Student: The target is a DXP reductoisomerase C-terminal domain-containing protein, possibly just one domain of it: MRLAKEAGSSGCCLPAVYNAANEECVAAFVAGRLPFLGMVETLERVLDEAPDFDEPGTVEDVLAAETWARSHAQRIIGEGA

The starting design is an antibody Fv: VH: DVQLQESGPSLVKPSQTLSLTCSVTGDSVGERGWSWIRKFPGNRLEYMGYVNVDGTTNYNPSLKSRISITRDTSKNQYYLDLNSVTTEDTATYYCANKLLYYWGQGTLVTVSA VL: DIVLTQSPATLSVTPGNSVSLSCRASQSVQYDLHWYQQKSHESPRLLIKYVTVRNSGIPSRFRGRGRGTRFRLSINSVETEDFGMYFCQQSGRDPYTFGGGTKLEIK

Predicted complex (target, then binder):
Amino acid sequence: MRLAKEAGSSGCCLPAVYNAANEECVAAFVAGRLPFLGMVETLERVLDEAPDFDEPGTVEDVLAAETWARSHAQRIIGEGA
Amino acid sequence: DVQLQESGPSLVKPSQTLSLTCSVTGDSVGERGWSWIRKFPGNRLEYMGYVNVDGTTNYNPSLKSRISITRDTSKNQYYLDLNSVTTEDTATYYCANKLLYYWGQGTLVTVSA
Amino acid sequence: DIVLTQSPATLSVTPGNSVSLSCRASQSVQYDLHWYQQKSHESPRLLIKYVTVRNSGIPSRFRGRGRGTRFRLSINSVETEDFGMYFCQQSGRDPYTFGGGTKLEIK
């Protein structure tokens, strides 16, 4: 997947963003609140709308990116993908 | 090409309820979160509240006892009710999606005796 | 409520020059900060979402940066259609709040 390749480049938090958002999508899917295609659309939108995070210098930087990703996935699911 | 259009009275008397309708085209009201925003004279914007896809609401605490946001999916509309208005509620009212990507044109509501 | 303080209140600029608008939050909003433009008699227009992400159709001369409590919107080589009001808005904590605005005007 192109998204995983981009996450491996130049100091951005994209792997953490992807994983955190995916966990929210899976939870919503299992709960019946989000269809499977909605999961894909939500993940694409989270990655497309992710800010340019500073390079991770600490665990706190990665956790901030994960927190944002979870919150944004929940917003998209609640707003409708 | 989602489009939002506010409708309702342009003049409301103090102590009455301000009721506005947002008509939505190009999207389904039941599948999105929706919000109301107002702009006071002097360019101050206030996020009034929103309704989520699941029907739950979140209101600005400054308005919580007076505001209600509801939906009618069969008409593809959602609504603002603001009770007990005063002249300080004079503003341009906008409907928008919850995250404010799409906005209506706005409607000026004047509260005056 | 999180207070967003925009400065300056008014920026006068000659087209072709670049400007930077400031937005400061009273508490951290992390990356949940957005920028809107509003011209006279129009609805607000989303420019930048989540600090750095240009909305669809927004020219690349608009750039955002910041994190936490301090944010900036830069407009490189201002064009005549850029004049109007600019607002920051946060969605990091309910209720969502707006800044007081910066007026960008021709000078």
């Amino acid at each position: 997947m192109r998204l995983a390749k981009e996450a491996g480049s130049s100091g951005c938090c994209l792997p953490a963003v992807y994983n955190a958002a995916n966990e929210e999508c899976v939870a919503a899917f299992v709960a019946g609140r989000l269809p499977f295609l909605g999961m894909v659309e939500t993940l694409e939108r989270v990655l497309d709308e992710a800010p340019d995070f500073d390079e991770p210098g600490t665990v706190e930087d990665v956790l901030a990116a994960e927190t944002w990703a979870r919150s944004h996935a929940q917003r998209i699911i609640g707003e409708g993908a | 090409d989602v489009q939002l259009q506010e409708s309702g009275p342009s003049l409301v008397k103090p102590s009455q309820t301000l009721s506005l309708t947002c008509s939505v085209t190009g999207d389904s009201v039941g599948e999105r979160g929706w919000s109301w925003i107002r702009k006071f004279p002097g360019n101050r914007l206030e996020y009034m509240g929103y309704v989520n896809v699941d029907g739950t609401t979140n209101y600005n605490p400054s308005l919580k006892s007076r505001i209600s946001i509801t939906r009618d999916t069969s008409k593809n509309q959602y609504y603002l009710d603001l009770n007990s208005v005063t002249t300080e509620d004079t503003a341009t009212y906008y409907c928008a999606n919850k995250l404010l990507y799409y906005w209506g044109q706005g409607t000026l509501v004047t509260v005056s005796a | 409520d999180i207070v967003l303080t925009q400065s300056p209140a008014t920026l006068s600029v000659t087209p072709g020059n670049s400007v930077s608008l400031s937005c400061r939050a009273s508490q951290s909003v992390q990356y949940d900060l957005h920028w809107y433009q509003q011209k006279s008699h129009e609805s607000p227009r989303l420019l930048i979402k989540y600090v750095t992400v240009r909305n669809s159709g927004i020219p690349s001369r608009f750039r955002g940066r910041g994190r936490g409590t301090r944010f900036r919107l830069s407009i490189n080589s201002v064009e005549t259609e850029d004049f109007g009001m600019y607002f920051c808005q946060q969605s990091g904590r309910d209720p969502y709040t707006f800044g007081g605005g910066t007026k960008l005007e021709i000078k």

How does it sit?

Tutor: Every structure and outcome here is computed, not measured. H: and L: mark the antibody's heavy and light chains, each numbered sequentially, and residues without a prefix belong to the target.

The heavy chain holds the target's C-terminal end. H:R32, H:G33 and H:V53 hydrogen-bond to the backbone from G78 to G80, H:N97 bonds to E79, and H:L99 lies against R75 and E79. H:Y101 and L:K49 meet the helix residue E49. The light chain covers the following loop and the neighbouring helix, with L:Y31 on P51 and F53, L:T52 on D52, and L:Y50 reaching W68 and H72. Salt bridges join L:D32 to R75 and L:R67 to D61.

Student: The first candidate is H:L99F/L:V53T. The CDR-H3 leucine rests on R75 and E79, and the CDR-L2 valine on E49. What happens?

Tutor: Predicted binding is stronger, and this becomes the best design so far. H:F99 keeps the leucine's contacts and adds R45, while L:T53 hydrogen-bonds to the backbone of E49 and A50. A broader ring and a new hydroxyl could both help, so neither gets sole credit.

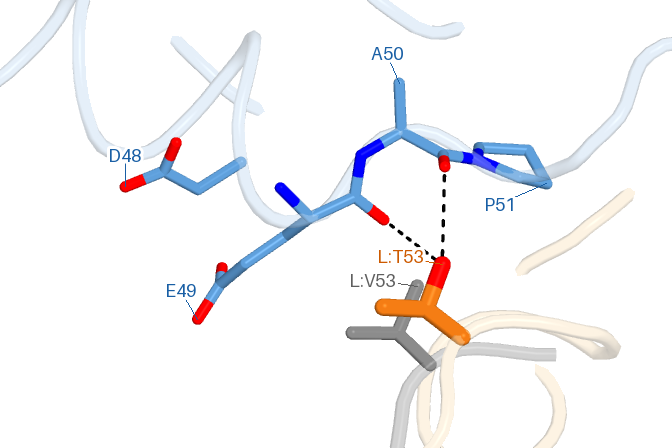
L:V53T beside D48, E49, A50 and P51, with the old side chain gray, the new one orange and target residues blue. Dashes in these pictures mark polar contacts in a single prediction; the discussion ignores those that don't recur across predictions.

Student: What about H:Y101W? That CDR-H3 tyrosine packs against E49 and hydrogen-bonds to it.

Tutor: Predicted affinity decreases sharply, and no reliable pose emerges. Tryptophan is bulkier and lacks the hydroxyl, so it probably cannot meet the carboxylate in the same way. The tyrosine stays.

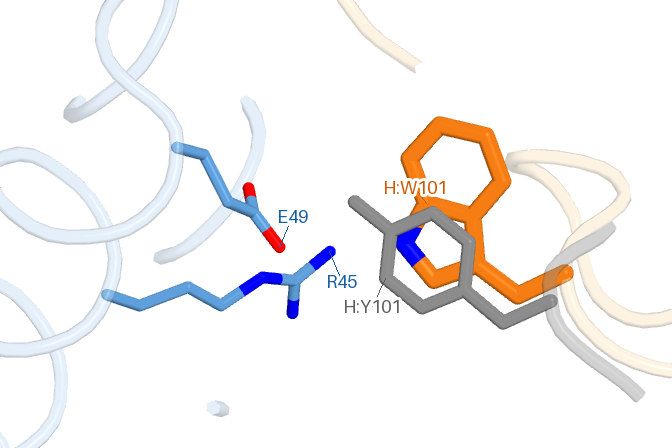
H:Y101W with the target's R45 and E49.

Student: L:T52E changes the CDR-L2 threonine that rests on D52 and bonds to its backbone.

Tutor: This candidate is predicted to bind far more weakly and is dropped. Its placement is uncertain, but a glutamate beside D52 would plausibly bring charge repulsion as well as removing the hydroxyl.

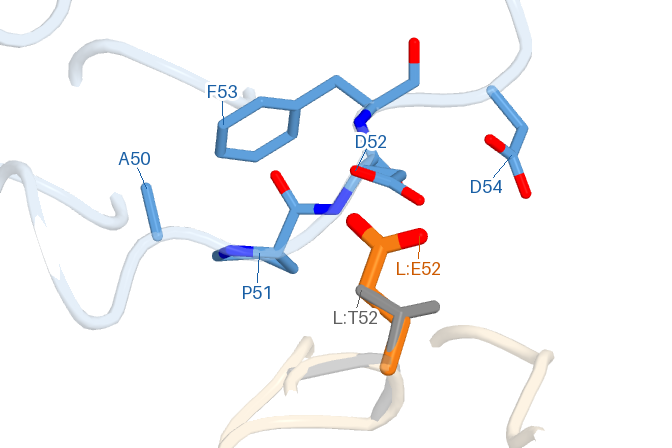
L:T52E laid onto the earlier design's pose, near A50, P51, D52, F53 and D54.

Student: Next is H:N52Y/L:Y50H. The CDR-H2 asparagine only grazes G78 and E79. The CDR-L2 tyrosine packs against E49, W68 and H72, and hydrogen-bonds to H72.

Tutor: Predicted binding is much weaker, with no settled pose, so neither is kept. I suspect the shorter histidine cannot span the tyrosine's site, though a paired change cannot establish that.

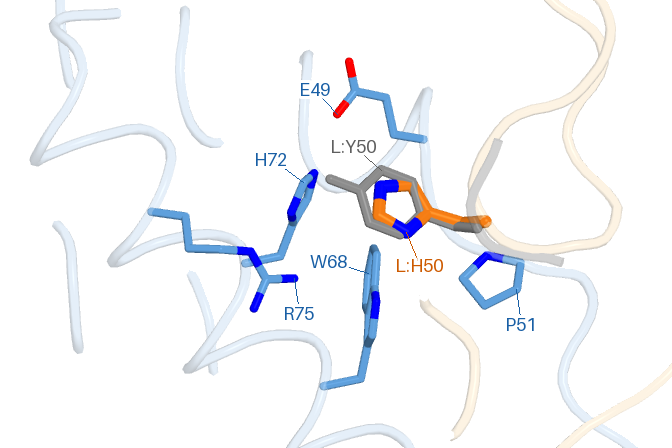
L:Y50H among E49, P51, W68, H72 and R75.

Student: And L:T53S, where the threonine bonds to the backbone of E49 and A50?

Tutor: Predicted affinity decreases, so threonine remains. Serine still touches E49, but bonds to the backbone of D48 instead. Threonine's methyl group may help aim the hydroxyl at the more useful partners.

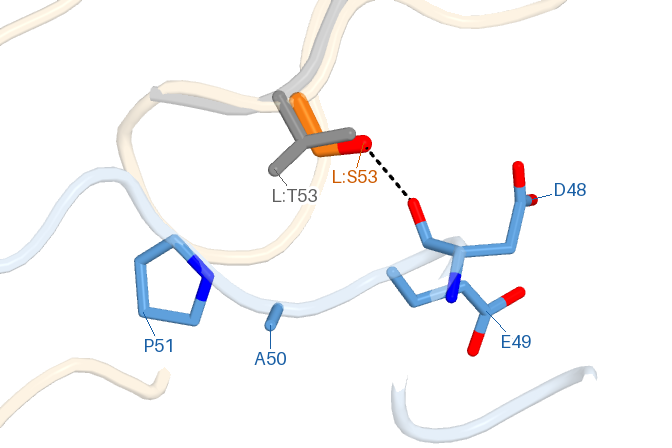
L:T53S alongside D48, E49, A50 and P51.

Student: H:K98G removes a CDR-H3 lysine that lies against E79. How does it fare?

Tutor: It is predicted to bind more tightly and is now the best design so far. The glycine's backbone hydrogen-bonds to R75, H:F99 gains H72 and I76, and L:Y96 also bonds to R75, although H:G33 and H:V53 lose bonds to E79. Perhaps removing a positive charge near R75 lets the loop settle against that helix.

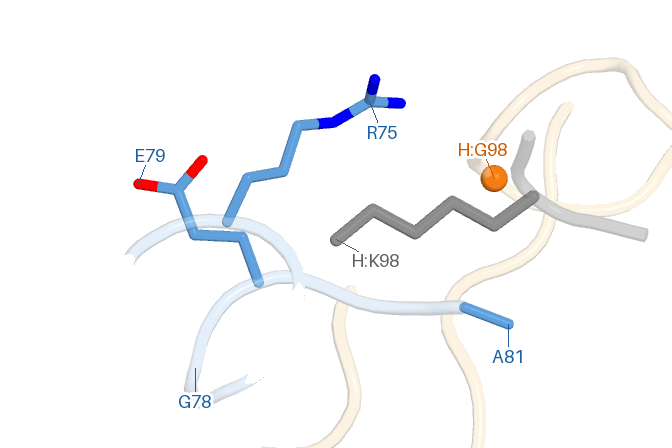
H:K98G near R75, G78, E79 and A81.

Student: Now H:N52F/H:Y101N. The asparagine currently bonds to the backbone of G78, and the tyrosine still holds E49.

Tutor: Predicted binding is weaker, and the pair is set aside. H:F52 hardly reaches E79, and H:N101 makes no lasting contact. H:F99 also loses H72, and L:Y50 loses E49. Asparagine is probably too short for position 101, but either mutation could contribute.

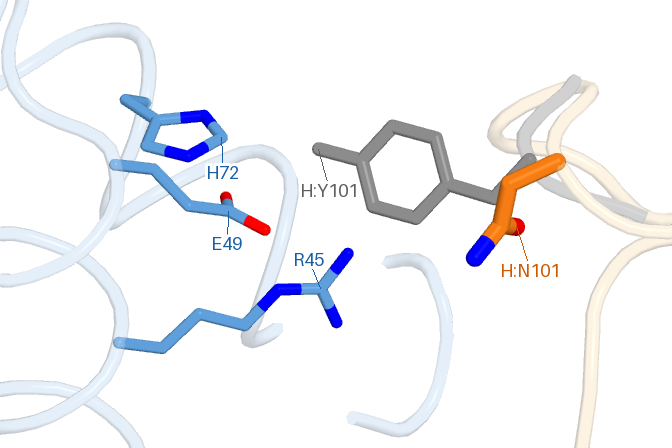
H:Y101N with R45, E49 and H72.

Student: What of H:Y101R/L:Y96V? The first tyrosine bonds to E49, and the second, in CDR-L3, rests on R75 and bonds to it.

Tutor: There is a large decrease in predicted affinity, so both tyrosines stay. Neither replacement holds the target consistently, and H:F99 slips off H72. Arginine might seem a natural partner for E49, but no salt bridge forms. Losing both polar anchors is the likely cost.

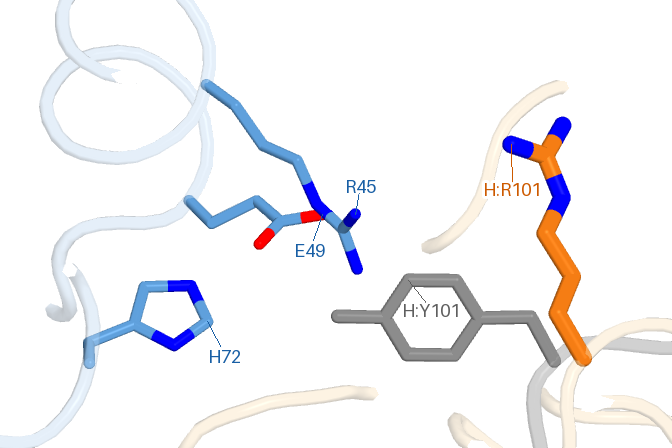
H:Y101R in relation to R45, E49 and H72.

Student: H:N52D/L:Y31W changes the asparagine bonded to G78 and the CDR-L1 tyrosine lying on P51 and F53.

Tutor: Predicted binding is about the same, and the pair is not adopted. Tryptophan keeps P51 and F53 and spreads onto A64, A65 and W68, while aspartate merely brushes G78 and E79. A gain and a loss may cancel, or neither may matter much.

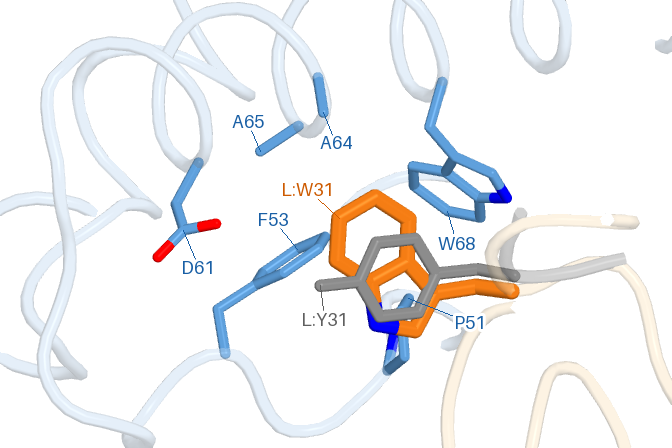
L:Y31W with P51, F53, D61, A64, A65 and W68.

Student: What does H:N52Y do alone, replacing that same asparagine at the G78 backbone?

Tutor: Predicted affinity is essentially unchanged, so the asparagine stays. The tyrosine finds no steady partner, suggesting that the G78 bond is dispensable. It also points to L:Y50H as the trouble in the earlier pair, although that design still had H:K98.

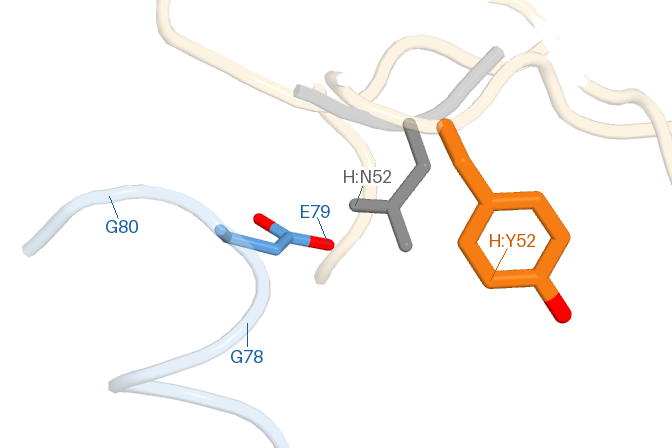
H:N52Y near G78, E79 and G80.

Student: Then L:Y50L. This tyrosine now touches E49, P51, W68 and H72, with a hydrogen bond to H72.

Tutor: The candidate is predicted to bind much more weakly and is discarded. There is no dependable pose to inspect. Leucine, like histidine, lacks tyrosine's reach and hydroxyl, so the site appears to need more than a hydrophobic filler.

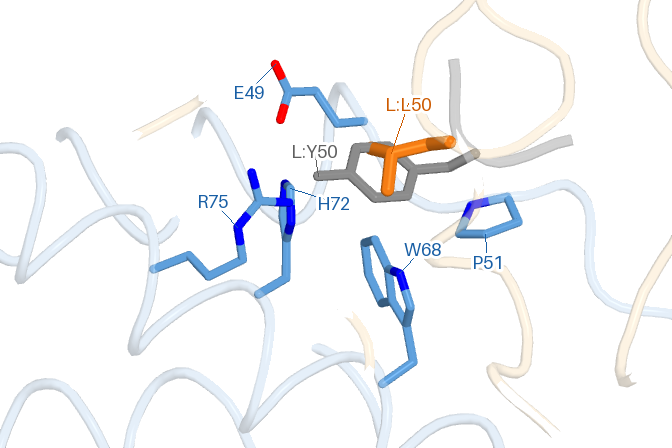
L:Y50L among E49, P51, W68, H72 and R75.

Student: In H:R32N/L:S91I, the CDR-H1 arginine only skims G80 and A81, and the CDR-L3 serine only skims R75.

Tutor: Predicted binding is weaker, and neither carries forward. Both replacements remain marginal to the interface. R75 gains a bond from L:Y50 but loses the one from H:G98. These contacts do not clearly explain the decline.

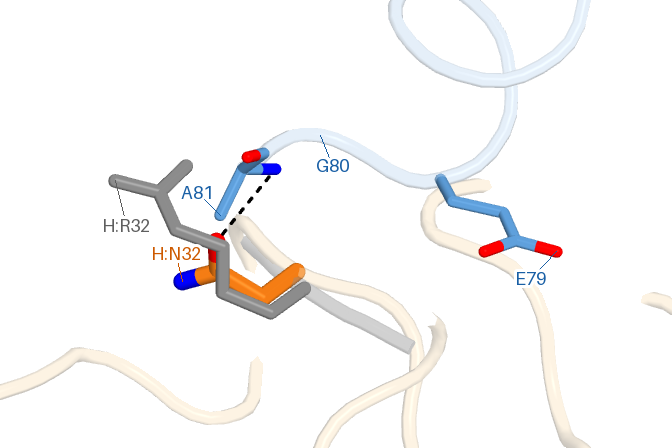
H:R32N beside E79, G80 and A81.

Student: How about L:Y31N/L:T52N? The tyrosine covers P51 and F53, and the threonine sits on D52, bonded to its backbone.

Tutor: Predicted affinity falls steeply, leaving no credible pose, and the pair is rejected. Asparagine offers little surface for proline and phenylalanine, and may not reproduce threonine's bond. Both act on the same target loop, and their effects cannot be separated.

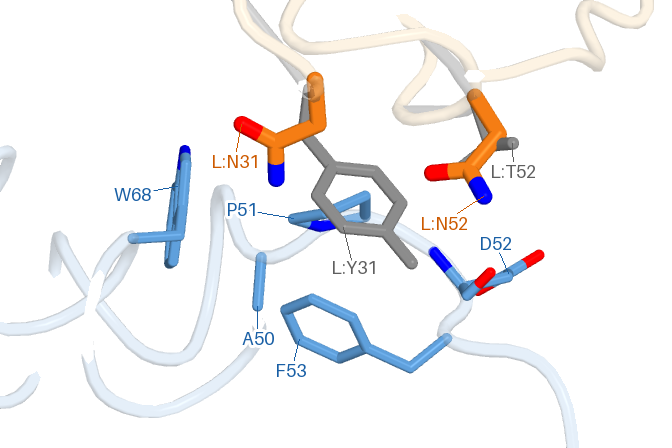
L:Y31N/L:T52N laid onto the earlier design's pose, near A50, P51, D52, F53 and W68.

Student: L:T53Y replaces the threonine that rests on E49 and bonds to the backbone of E49 and A50.

Tutor: Predicted binding is far weaker, so threonine is retained. The complex cannot be placed with confidence, but tyrosine would carry its hydroxyl much farther out. Taken with serine, this suggests that the hydroxyl's exact position matters.

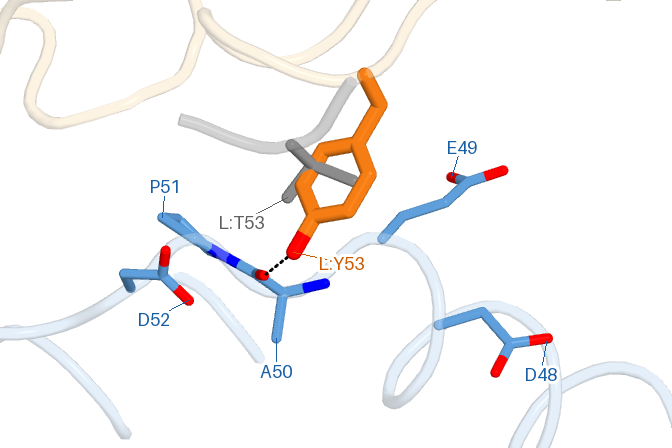
L:T53Y with D48, E49, A50, P51 and D52.

Student: And H:R32V/H:Y101N? The arginine is at the fringe of G80 and A81, and the tyrosine is bonded to E49.

Tutor: This pair is predicted to bind far more weakly and is left behind. H:V32 picks up I76, but H:N101 has no stable contact, and L:Y50 again loses E49. Every candidate replacing H:Y101 has suffered, which implicates that loss, though the arginine may matter too.

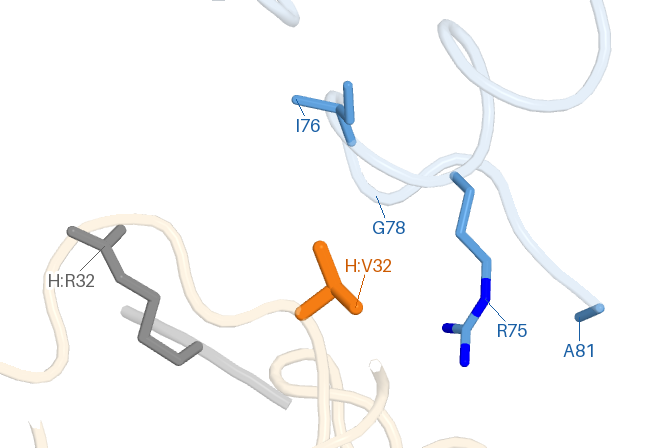
H:R32V near R75, I76, G78 and A81.

Student: H:G98Y puts a side chain on the glycine whose backbone bonds to R75.

Tutor: Predicted affinity increases, making this the best design so far. Tyrosine hydrogen-bonds to R75 and lies against E79 and G80. H:G33 regains a bond to E79, while H:F99 loses H72. So lysine's drawback was probably not bulk: an uncharged ring fits here and adds packing.

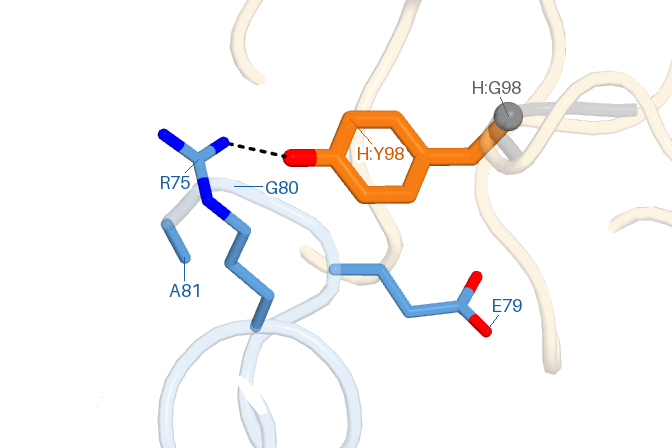
H:G98Y with R75, E79, G80 and A81.

Student: What about H:G33S/H:D54S? The CDR-H1 glycine bonds to E79 through its backbone, and the CDR-H2 aspartate is only just in reach of A81.

Tutor: Predicted binding is stronger, and both mutations are kept. H:S33 preserves the bond, adds one to the backbone of E79 and packs against that residue, while H:S54 stays peripheral. L:Y50 gains a bond to R75, and H:V53 leaves E79. The contacts suggest H:S33 is responsible, but removing a negative charge near the acidic tail could also help.

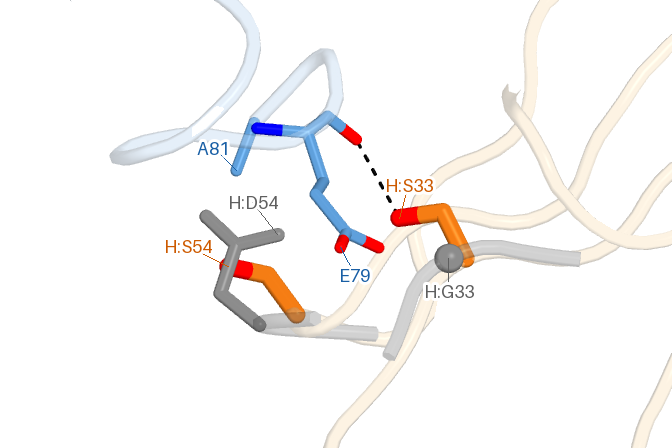
H:G33S/H:D54S beside E79 and A81.

Student: Which design is best overall?

Tutor: That one, which differs from the start by H:G33S/H:D54S/H:K98Y/H:L99F/L:V53T. It is predicted to bind far more tightly than the starting design, with a confidently modelled interface.

Its sequence is: VH: DVQLQESGPSLVKPSQTLSLTCSVTGDSVGERSWSWIRKFPGNRLEYMGYVNVSGTTNYNPSLKSRISITRDTSKNQYYLDLNSVTTEDTATYYCANYFLYYWGQGTLVTVSA VL: DIVLTQSPATLSVTPGNSVSLSCRASQSVQYDLHWYQQKSHESPRLLIKYVTTRNSGIPSRFRGRGRGTRFRLSINSVETEDFGMYFCQQSGRDPYTFGGGTKLEIK

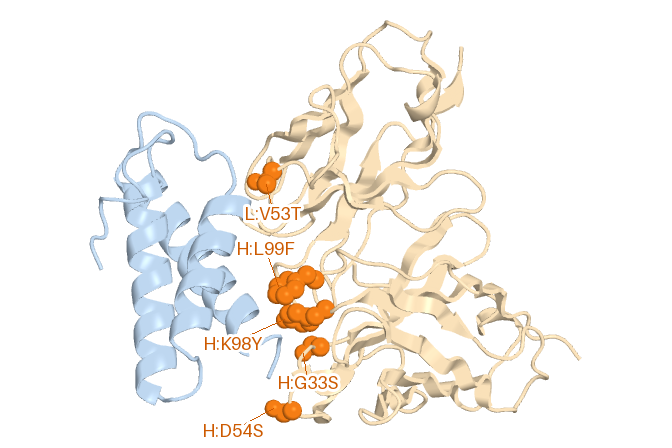
The whole final complex, with the target pale blue, the binder pale orange and side chains that differ from the start as orange spheres.

Student: So what does this target want from a binder?

Tutor: Around E49 and its loop, the predictions favor well-placed hydroxyls. Tyrosine at H:101 bonds to E49 and R45, while tyrosine at L:50 spans E49, P51, W68 and H72 and bonds to H72 and R75. Threonines at L:52 and L:53 grip the loop's backbone, and an aromatic ring at L:31 covers P51 and F53. The framework salt bridges from L:K49 to E49 and L:R67 to D61 persist, though no mutation tests them.

Around R75 and the tail, they favor tyrosine at H:98 against E79 and G80. The best design also has phenylalanine at H:99 across R45, R75, I76 and E79, tyrosine at L:96 bonded to R75, and serine at H:33 and arginine at H:32 holding E79, although these were only changed in pairs. H:52 appears comparatively tolerant.

The predictions argue against replacing H:Y101 or L:Y50, putting an acid at L:52 beside D52, shrinking or enlarging L:T53, and leaving lysine at H:98.